Shaping a nanobody against a VapC family toxin

A binder at this site had to cover greasy side chains while accommodating the charges and exposed backbone around them. Burying nonpolar surface is generally favorable, but a polar group stripped of water needs a new partner. The target was a type II toxin-antitoxin system VapC family toxin from Corynebacterium, and the binder was a 113-residue nanobody. All structures and binding effects here were computed, and only experiments could confirm them.

Target sequence: MNSSGAVYVDTSALIPLAVSEVHSAWAKQVLDDKDLVSSVIGKVELARVPKRTEEFGAQILGLAAKLSLVGLNSEVVEFAGAIPGFLKALDAIHLGTWLLLRSREFHCDFVTADRQLARAATTVGATVIHPFGSEL

Starting nanobody sequence: DVQLQASGGGSVQAGGSLRLSCVASQNVEAMLSIGWYRQVPGSQRERVALIRRGIPIIAGSVEGRFTISRDNAKNSIYLQMNNLKPEDSAVYYCRAIFGGDYWGQGTQVTVSS

The predicted pose of the binder on its target:
């Protein structure tokens, strides 16, 4: 039995772990005890979050350090470019990275707190974990 | 059954480099996963870098400094460790998933400030 306890996360699902906000309880619940896989671009996104306090900055750095990161390569670019519909470039890279993983039989749920990305991931066949309930 | 032989550990000053090697008794290209974990005394082993179904996956704590590579002809993987920091000091283990879960013996890396 393959126990992958791994999930793919985009940055919108990670930030609630570092700062108290509306999705923090959700993020803690769904990501607890999981191996967190993401794209290397997620480190760029985390680095660009405004750090209002030293404690918040330290939490962001600690969060980035805990990720398992997949690099941006030509396969990811090809998958990202082929996603139907409109999607911001960084979101397309996240979903393209997940598509690479699936193409290599690395099976994991897609976790996001971004509504548009959740819809796109659902459309391409991911099991999506998101905080929007039936209103997606 | 898979046997894994790790080597290349040692002592280095901060900012230095080391290259770890792991030789497998089976074809590394055929493995589901092969890579490196590390352990500091009193802590659980943590993933450092692995290749799973051909995809390199790197821990965020070492991304940009460490690179995993594979040489299928030599049934080997390597961990190139650059810009080493004291917190990288640990015993490094090679691990493979190939029908079963196999661990090599550790190799010590010590980074002095």
């Amino acid at each position: 039995m393959n126990s992958s306890g791994a999930v793919y996360v985009d940055t919108s699902a990670l930030i609630p772990l570092a700062v108290s906000e509306v999705h923090s309880a959700w993020a803690k619940q769904v990501l607890d005890d999981k191996d967190l896989v993401s794209s290397v671009i997620g480190k760029v996104e985390l680095a660009r979050v405004p750090k209002r306090t030293e404690e918040f900055g330290a939490q962001i750095l600690g969060l980035a350090a805990k990720l398992s990161l997949v690099g941006l390569n030509s396969e990811v670019v090809e998958f990202a470019g082929a996603i139907p519909g409109f999607l911001k470039a960084l979101d397309a890279i996240h979903l393209g990275t997940w598509l690479l993983l699936r193409s290599r039989e690395f099976h994991c749920d897609f976790v996001t707190a971004d509504r548009q990305l959740a819809r796109a991931a659902t459309t391409v066949g991911a099991t999506v974990i998101h905080p929007f309930g039936s209103e997606l | 059954d898979v046997q894994l032989q790790a080597s290349g550990g040692g002592s280095v000053q901060a900012g230095g480099s080391l290259r770890l090697s792991c030789v497998a008794s089976q074809n590394v290209e055929a493995m589901l996963s092969i890579g490196w974990y590390r352990q500091v005394p009193g802590s659980q082993r943590e993933r450092v870098a692995l290749i799973r179904r051909g995809i390199p996956i790197i821990a965020g704590s070492v991304e940009g400094r460490f690179t995993i590579s594979r040489d299928n002809a030599k049934n080997s993987i390597y961990l190139q460790m650059n810009n080493l920091k004291p917190e990288d000091s640990a015993v490094y283990y090679c691990r493979a998933i190939f029908g079963g879960d196999y661990w090599g013996q550790g190799t010590q890396v010590t980074v002095s400030s």

Numbering runs sequentially along each chain and follows no antibody scheme. The starting interface came from the nanobody's CDR2 loop and nearby framework. Each mutant was made from, and compared with, the best design so far, called the parent. Swaps always refer to the binder.

The Gly54Asp mutant, altered in CDR2, was predicted to bind more weakly than the parent. Glycine only grazed the target's Arg104, and aspartate did no more, forming no salt bridge. The contacts did not explain the loss, though glycine permits backbone angles that other residues resist.

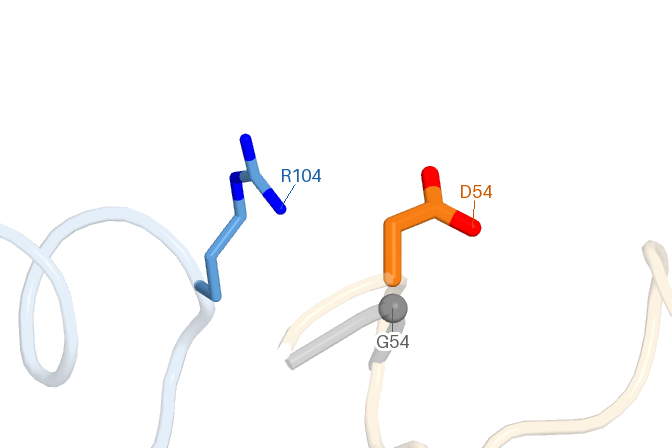
Gly54Asp near the target's Arg104, with the old side chain in gray, the new one in orange and target residues in blue. Here and below, any dashes link polar atoms that lie close in one sampled model; the description keeps to bonds found in a majority of the models.

When Ile57Gln was applied to CDR2, predicted binding went down sharply. Isoleucine had rested against the target's Ser68 and Phe106, whereas the mutant could not be placed reliably. A polar amide was probably a poor substitute for hydrocarbon beside that aromatic ring.

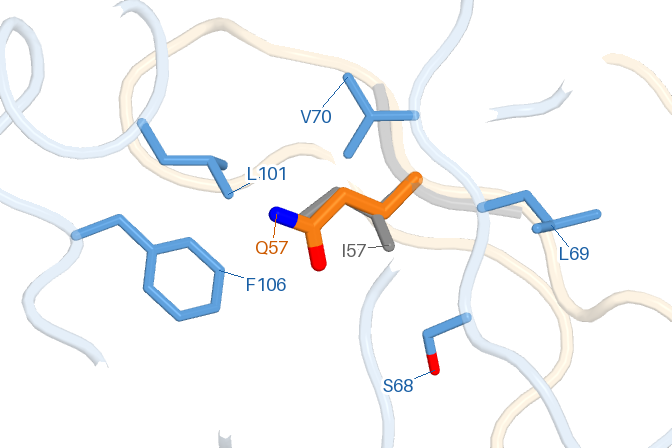
Ile57Gln laid onto the parent's pose, with the target's Ser68, Leu69, Val70, Leu101 and Phe106.

What happened with Arg53Tyr, also in CDR2, was a large fall in computed binding. Arginine had lain against the target's Arg104 and Glu105, hydrogen bonding with the former and forming a salt bridge with the latter. Tyrosine touched both, reached Phe106 and hydrogen bonded to the backbone of Glu105. These gains apparently could not repay the lost charge pair and bonds to Arg104.

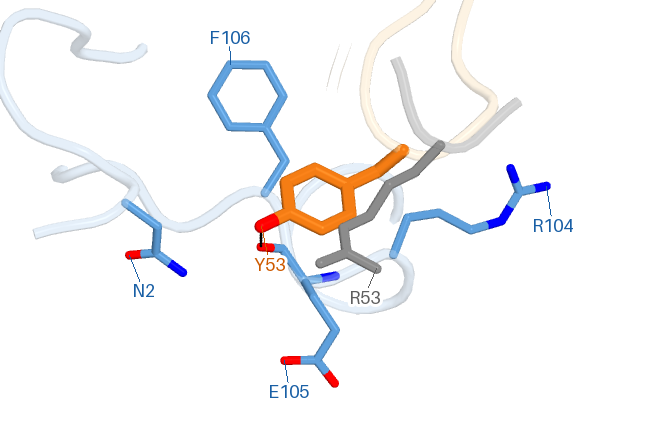
Arg53Tyr with the target's Asn2, Arg104, Glu105 and Phe106.

Arg53Pro seemed to diminish modelled affinity greatly. Arginine's hold on the target's Arg104 and Glu105 gave way to an uncertain binding position. Proline lacks both a charge and a backbone NH, and it may also have distorted the loop.

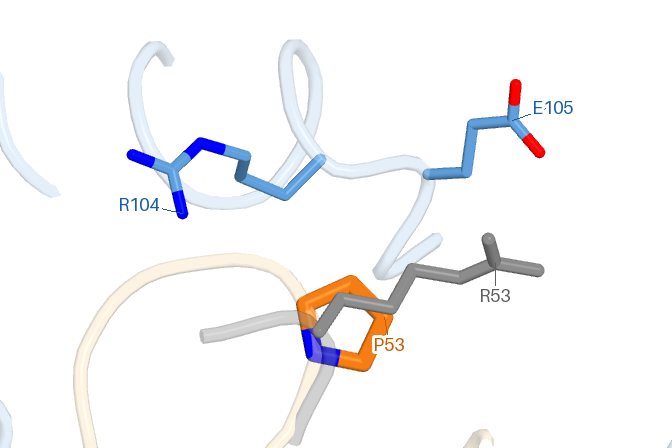
Arg53Pro superimposed on the parent's pose, beside the target's Arg104 and Glu105.

The Ile55Tyr mutant was expected to bind far more weakly than the parent. This CDR2 isoleucine had nestled against Leu100, Leu101 and Arg104 on a target helix. No dependable arrangement emerged with tyrosine, whose long, rigid side chain may have been too much for the space.

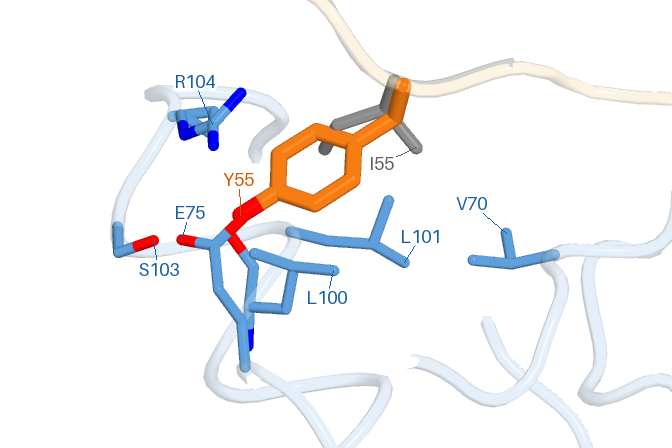
Ile55Tyr laid onto the parent's pose, with the target's Val70, Glu75, Leu100, Leu101, Ser103 and Arg104.

With Gly54Asn applied, predicted binding dropped steeply. Glycine had hardly met the target's Arg104, yet its replacement left the complex without a convincing pose. Since charged and neutral replacements both lost ground, the loop probably needed glycine's small size or flexibility.

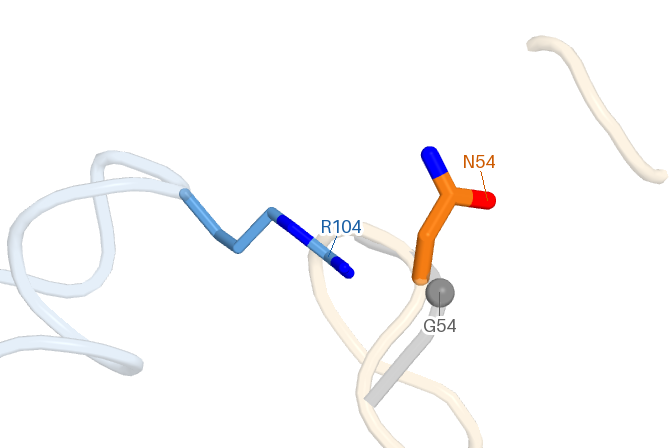
Gly54Asn near the target's Arg104.

Under Pro56Ile, in CDR2, computed binding went up. Both residues only brushed the target's Leu69, Val70 and Gly71, so direct contacts did not explain the gain. Removing the proline ring may have let the neighboring isoleucines settle better. This mutant became the parent.

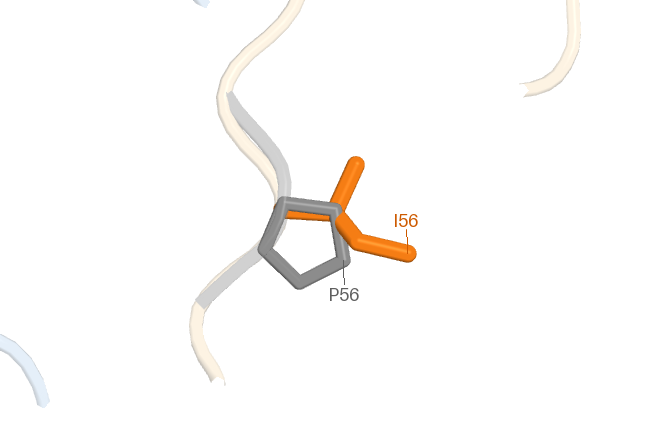
Pro56Ile, with no target residue close enough to be drawn.

Arg53Ile appeared to cut predicted affinity severely. Isoleucine kept the packing and the bond from its own backbone to the target's Arg104, but lost the packing and salt bridge with Glu105. Elsewhere, the binder's Leu32 met Glu105 and its Arg52 bonded to the backbone of Arg104, while its Ile57 left Ser68 and its Glu63 left Val40. That rearrangement apparently could not replace the charge pair.

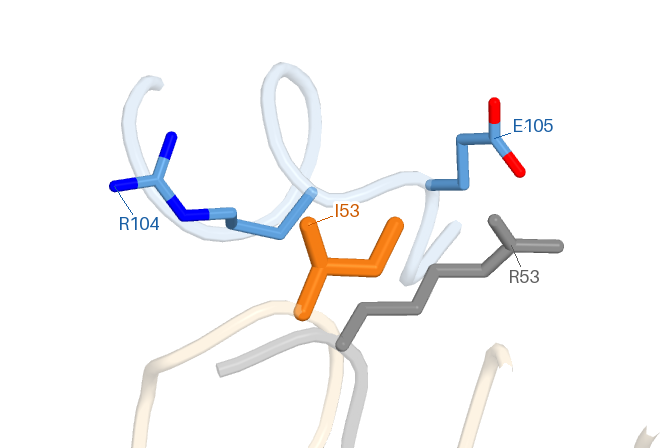
Arg53Ile with the target's Arg104 and Glu105.

The Arg52Tyr mutant, another CDR2 change, was predicted to bind more strongly than the parent. Tyrosine preserved arginine's packing against the target's Phe106 and added a hydrogen bond to the backbone of Glu105. The binder's Arg47 also gained contact with the target's Met1. An aromatic ring plausibly suited Phe106 better than a flexible, charged chain did. The swap was carried forward alongside Pro56Ile.

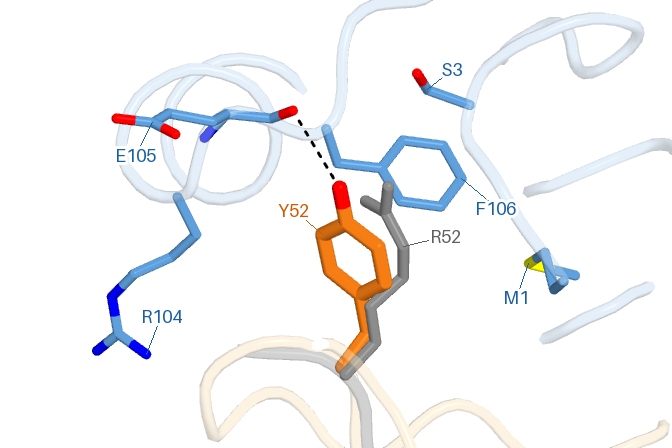
Arg52Tyr with the target's Met1, Ser3, Arg104, Glu105 and Phe106.

When Phe98Asp was applied to CDR3, modelled binding stayed about flat. Neither residue made lasting contact with the target, which probably explains why so drastic a chemical change mattered so little. The parent was retained.

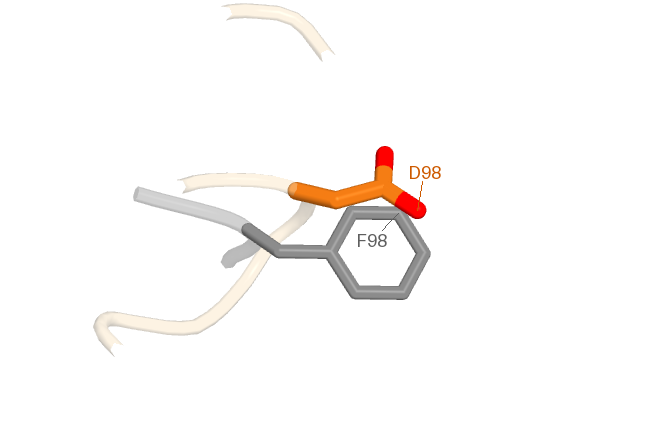
Phe98Asp, with no target residue near enough to show.

With Ile55Met, predicted binding went down. In this parent, isoleucine touched the target's Val70, Leu100, Leu101 and Arg104, and methionine kept all but Arg104. Taken with the tyrosine result, this suggested that a compact, branched shape mattered beyond hydrophobicity alone.

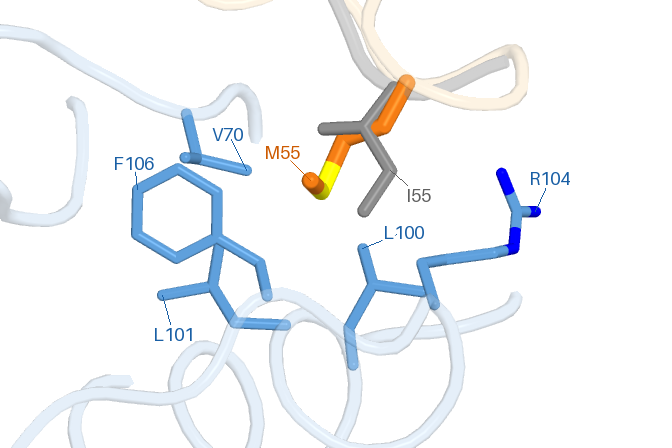
Ile55Met with the target's Val70, Leu100, Leu101, Arg104 and Phe106.

Tyr52Gly seemed to reduce computed affinity drastically. Glycine gave up tyrosine's contacts with the target's Glu105 and Phe106. The binder's Arg47 also lost Met1, and its Arg53 lost both its packing on Arg104 and its bond to that residue's backbone. The ring may therefore have braced other parts of the interface.

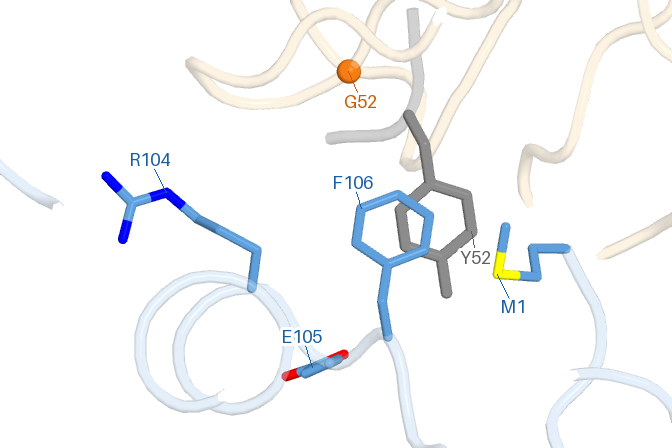
Tyr52Gly with the target's Met1, Arg104, Glu105 and Phe106.

The Tyr52Phe mutant was expected to bind on par with the parent. Phenylalanine lost the hydrogen bond to the backbone of the target's Glu105 but leaned on both Glu105 and Phe106. Removing only the hydroxyl thus pointed to the ring as the main source of tyrosine's advantage. Tyrosine stayed in the parent.

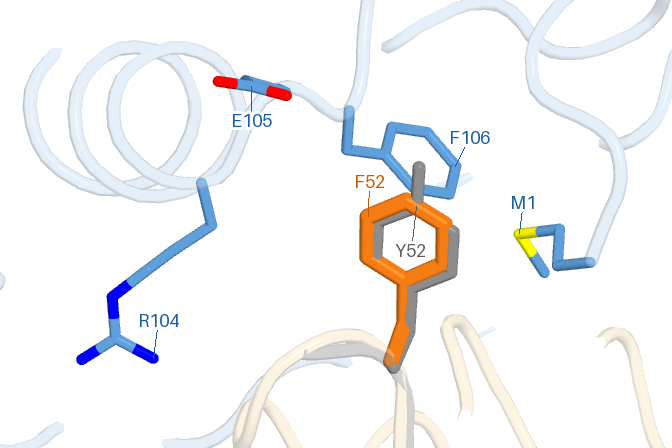
Tyr52Phe with the target's Met1, Arg104, Glu105 and Phe106.

Once Arg53Glu was applied, predicted binding fell a long way. Glutamate still touched the target's Arg104 and bonded to it through its own backbone, but lost the bond to Arg104's backbone and all contact with Glu105. The binder's Tyr52 gained packing on Glu105. Like charges may have repelled, although the neutral replacements also fared badly, making the missing salt bridge a likely common cause.

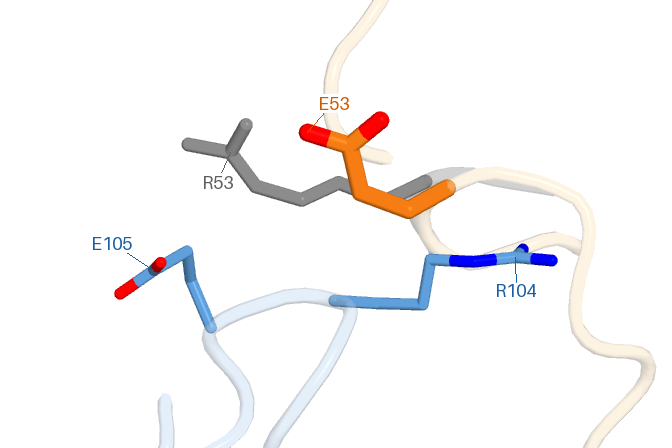
Arg53Glu with the target's Arg104 and Glu105.

With Leu32Lys, in CDR1, computed binding rose. Neither residue held a steady contact with the target, so the contacts left this gain unexplained. A longer-range electrostatic effect was one possibility. The swap was kept.

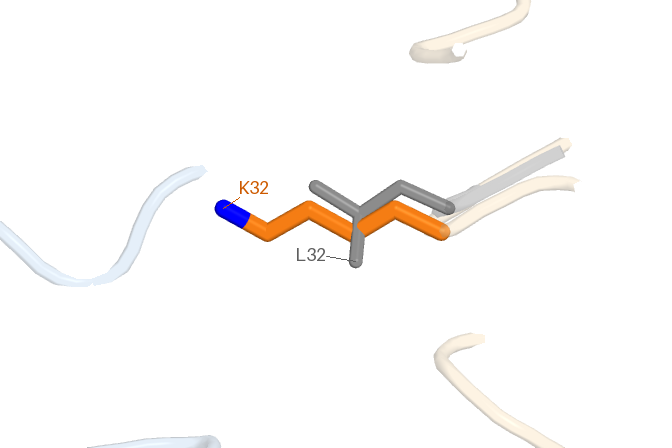
Leu32Lys, with no target residue close enough to be drawn.

The best design overall was therefore Leu32Lys + Arg52Tyr + Pro56Ile. It was predicted to bind far better than the starting nanobody, with a confidently modelled interface.

Final nanobody sequence: DVQLQASGGGSVQAGGSLRLSCVASQNVEAMKSIGWYRQVPGSQRERVALIYRGIIIIAGSVEGRFTISRDNAKNSIYLQMNNLKPEDSAVYYCRAIFGGDYWGQGTQVTVSS

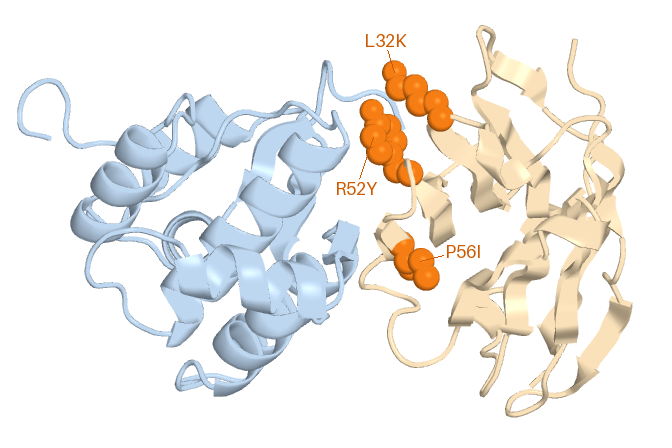
The whole final complex, with the target in pale blue, the binder in pale orange and side chains differing from the start as orange spheres.

For this target, the predictions favored a CDR2 with an aromatic ring at position 52 against the target's Phe106, and arginine at 53 to engage Arg104 and Glu105. They favored glycine at 54, isoleucine at 55 against Val70, Leu100, Leu101 and Arg104, and isoleucine at 57 against Met1, Ser68 and Phe106. Isoleucine at 56 and lysine at 32 helped without evident new contacts of their own.

Other modelled anchors were never varied. The binder's Arg47 and Glu63 formed salt bridges with the target's Asp35 and Lys43, respectively, and its Ile58, Gly60 and Ser61 paired backbone to backbone with Leu69, Leu67 and Ala65. The predictions argued against stripping the side chain from 52, removing the positive charge at 53, replacing the glycine at 54, putting a longer or bulkier residue at 55, or introducing a polar amide at 57.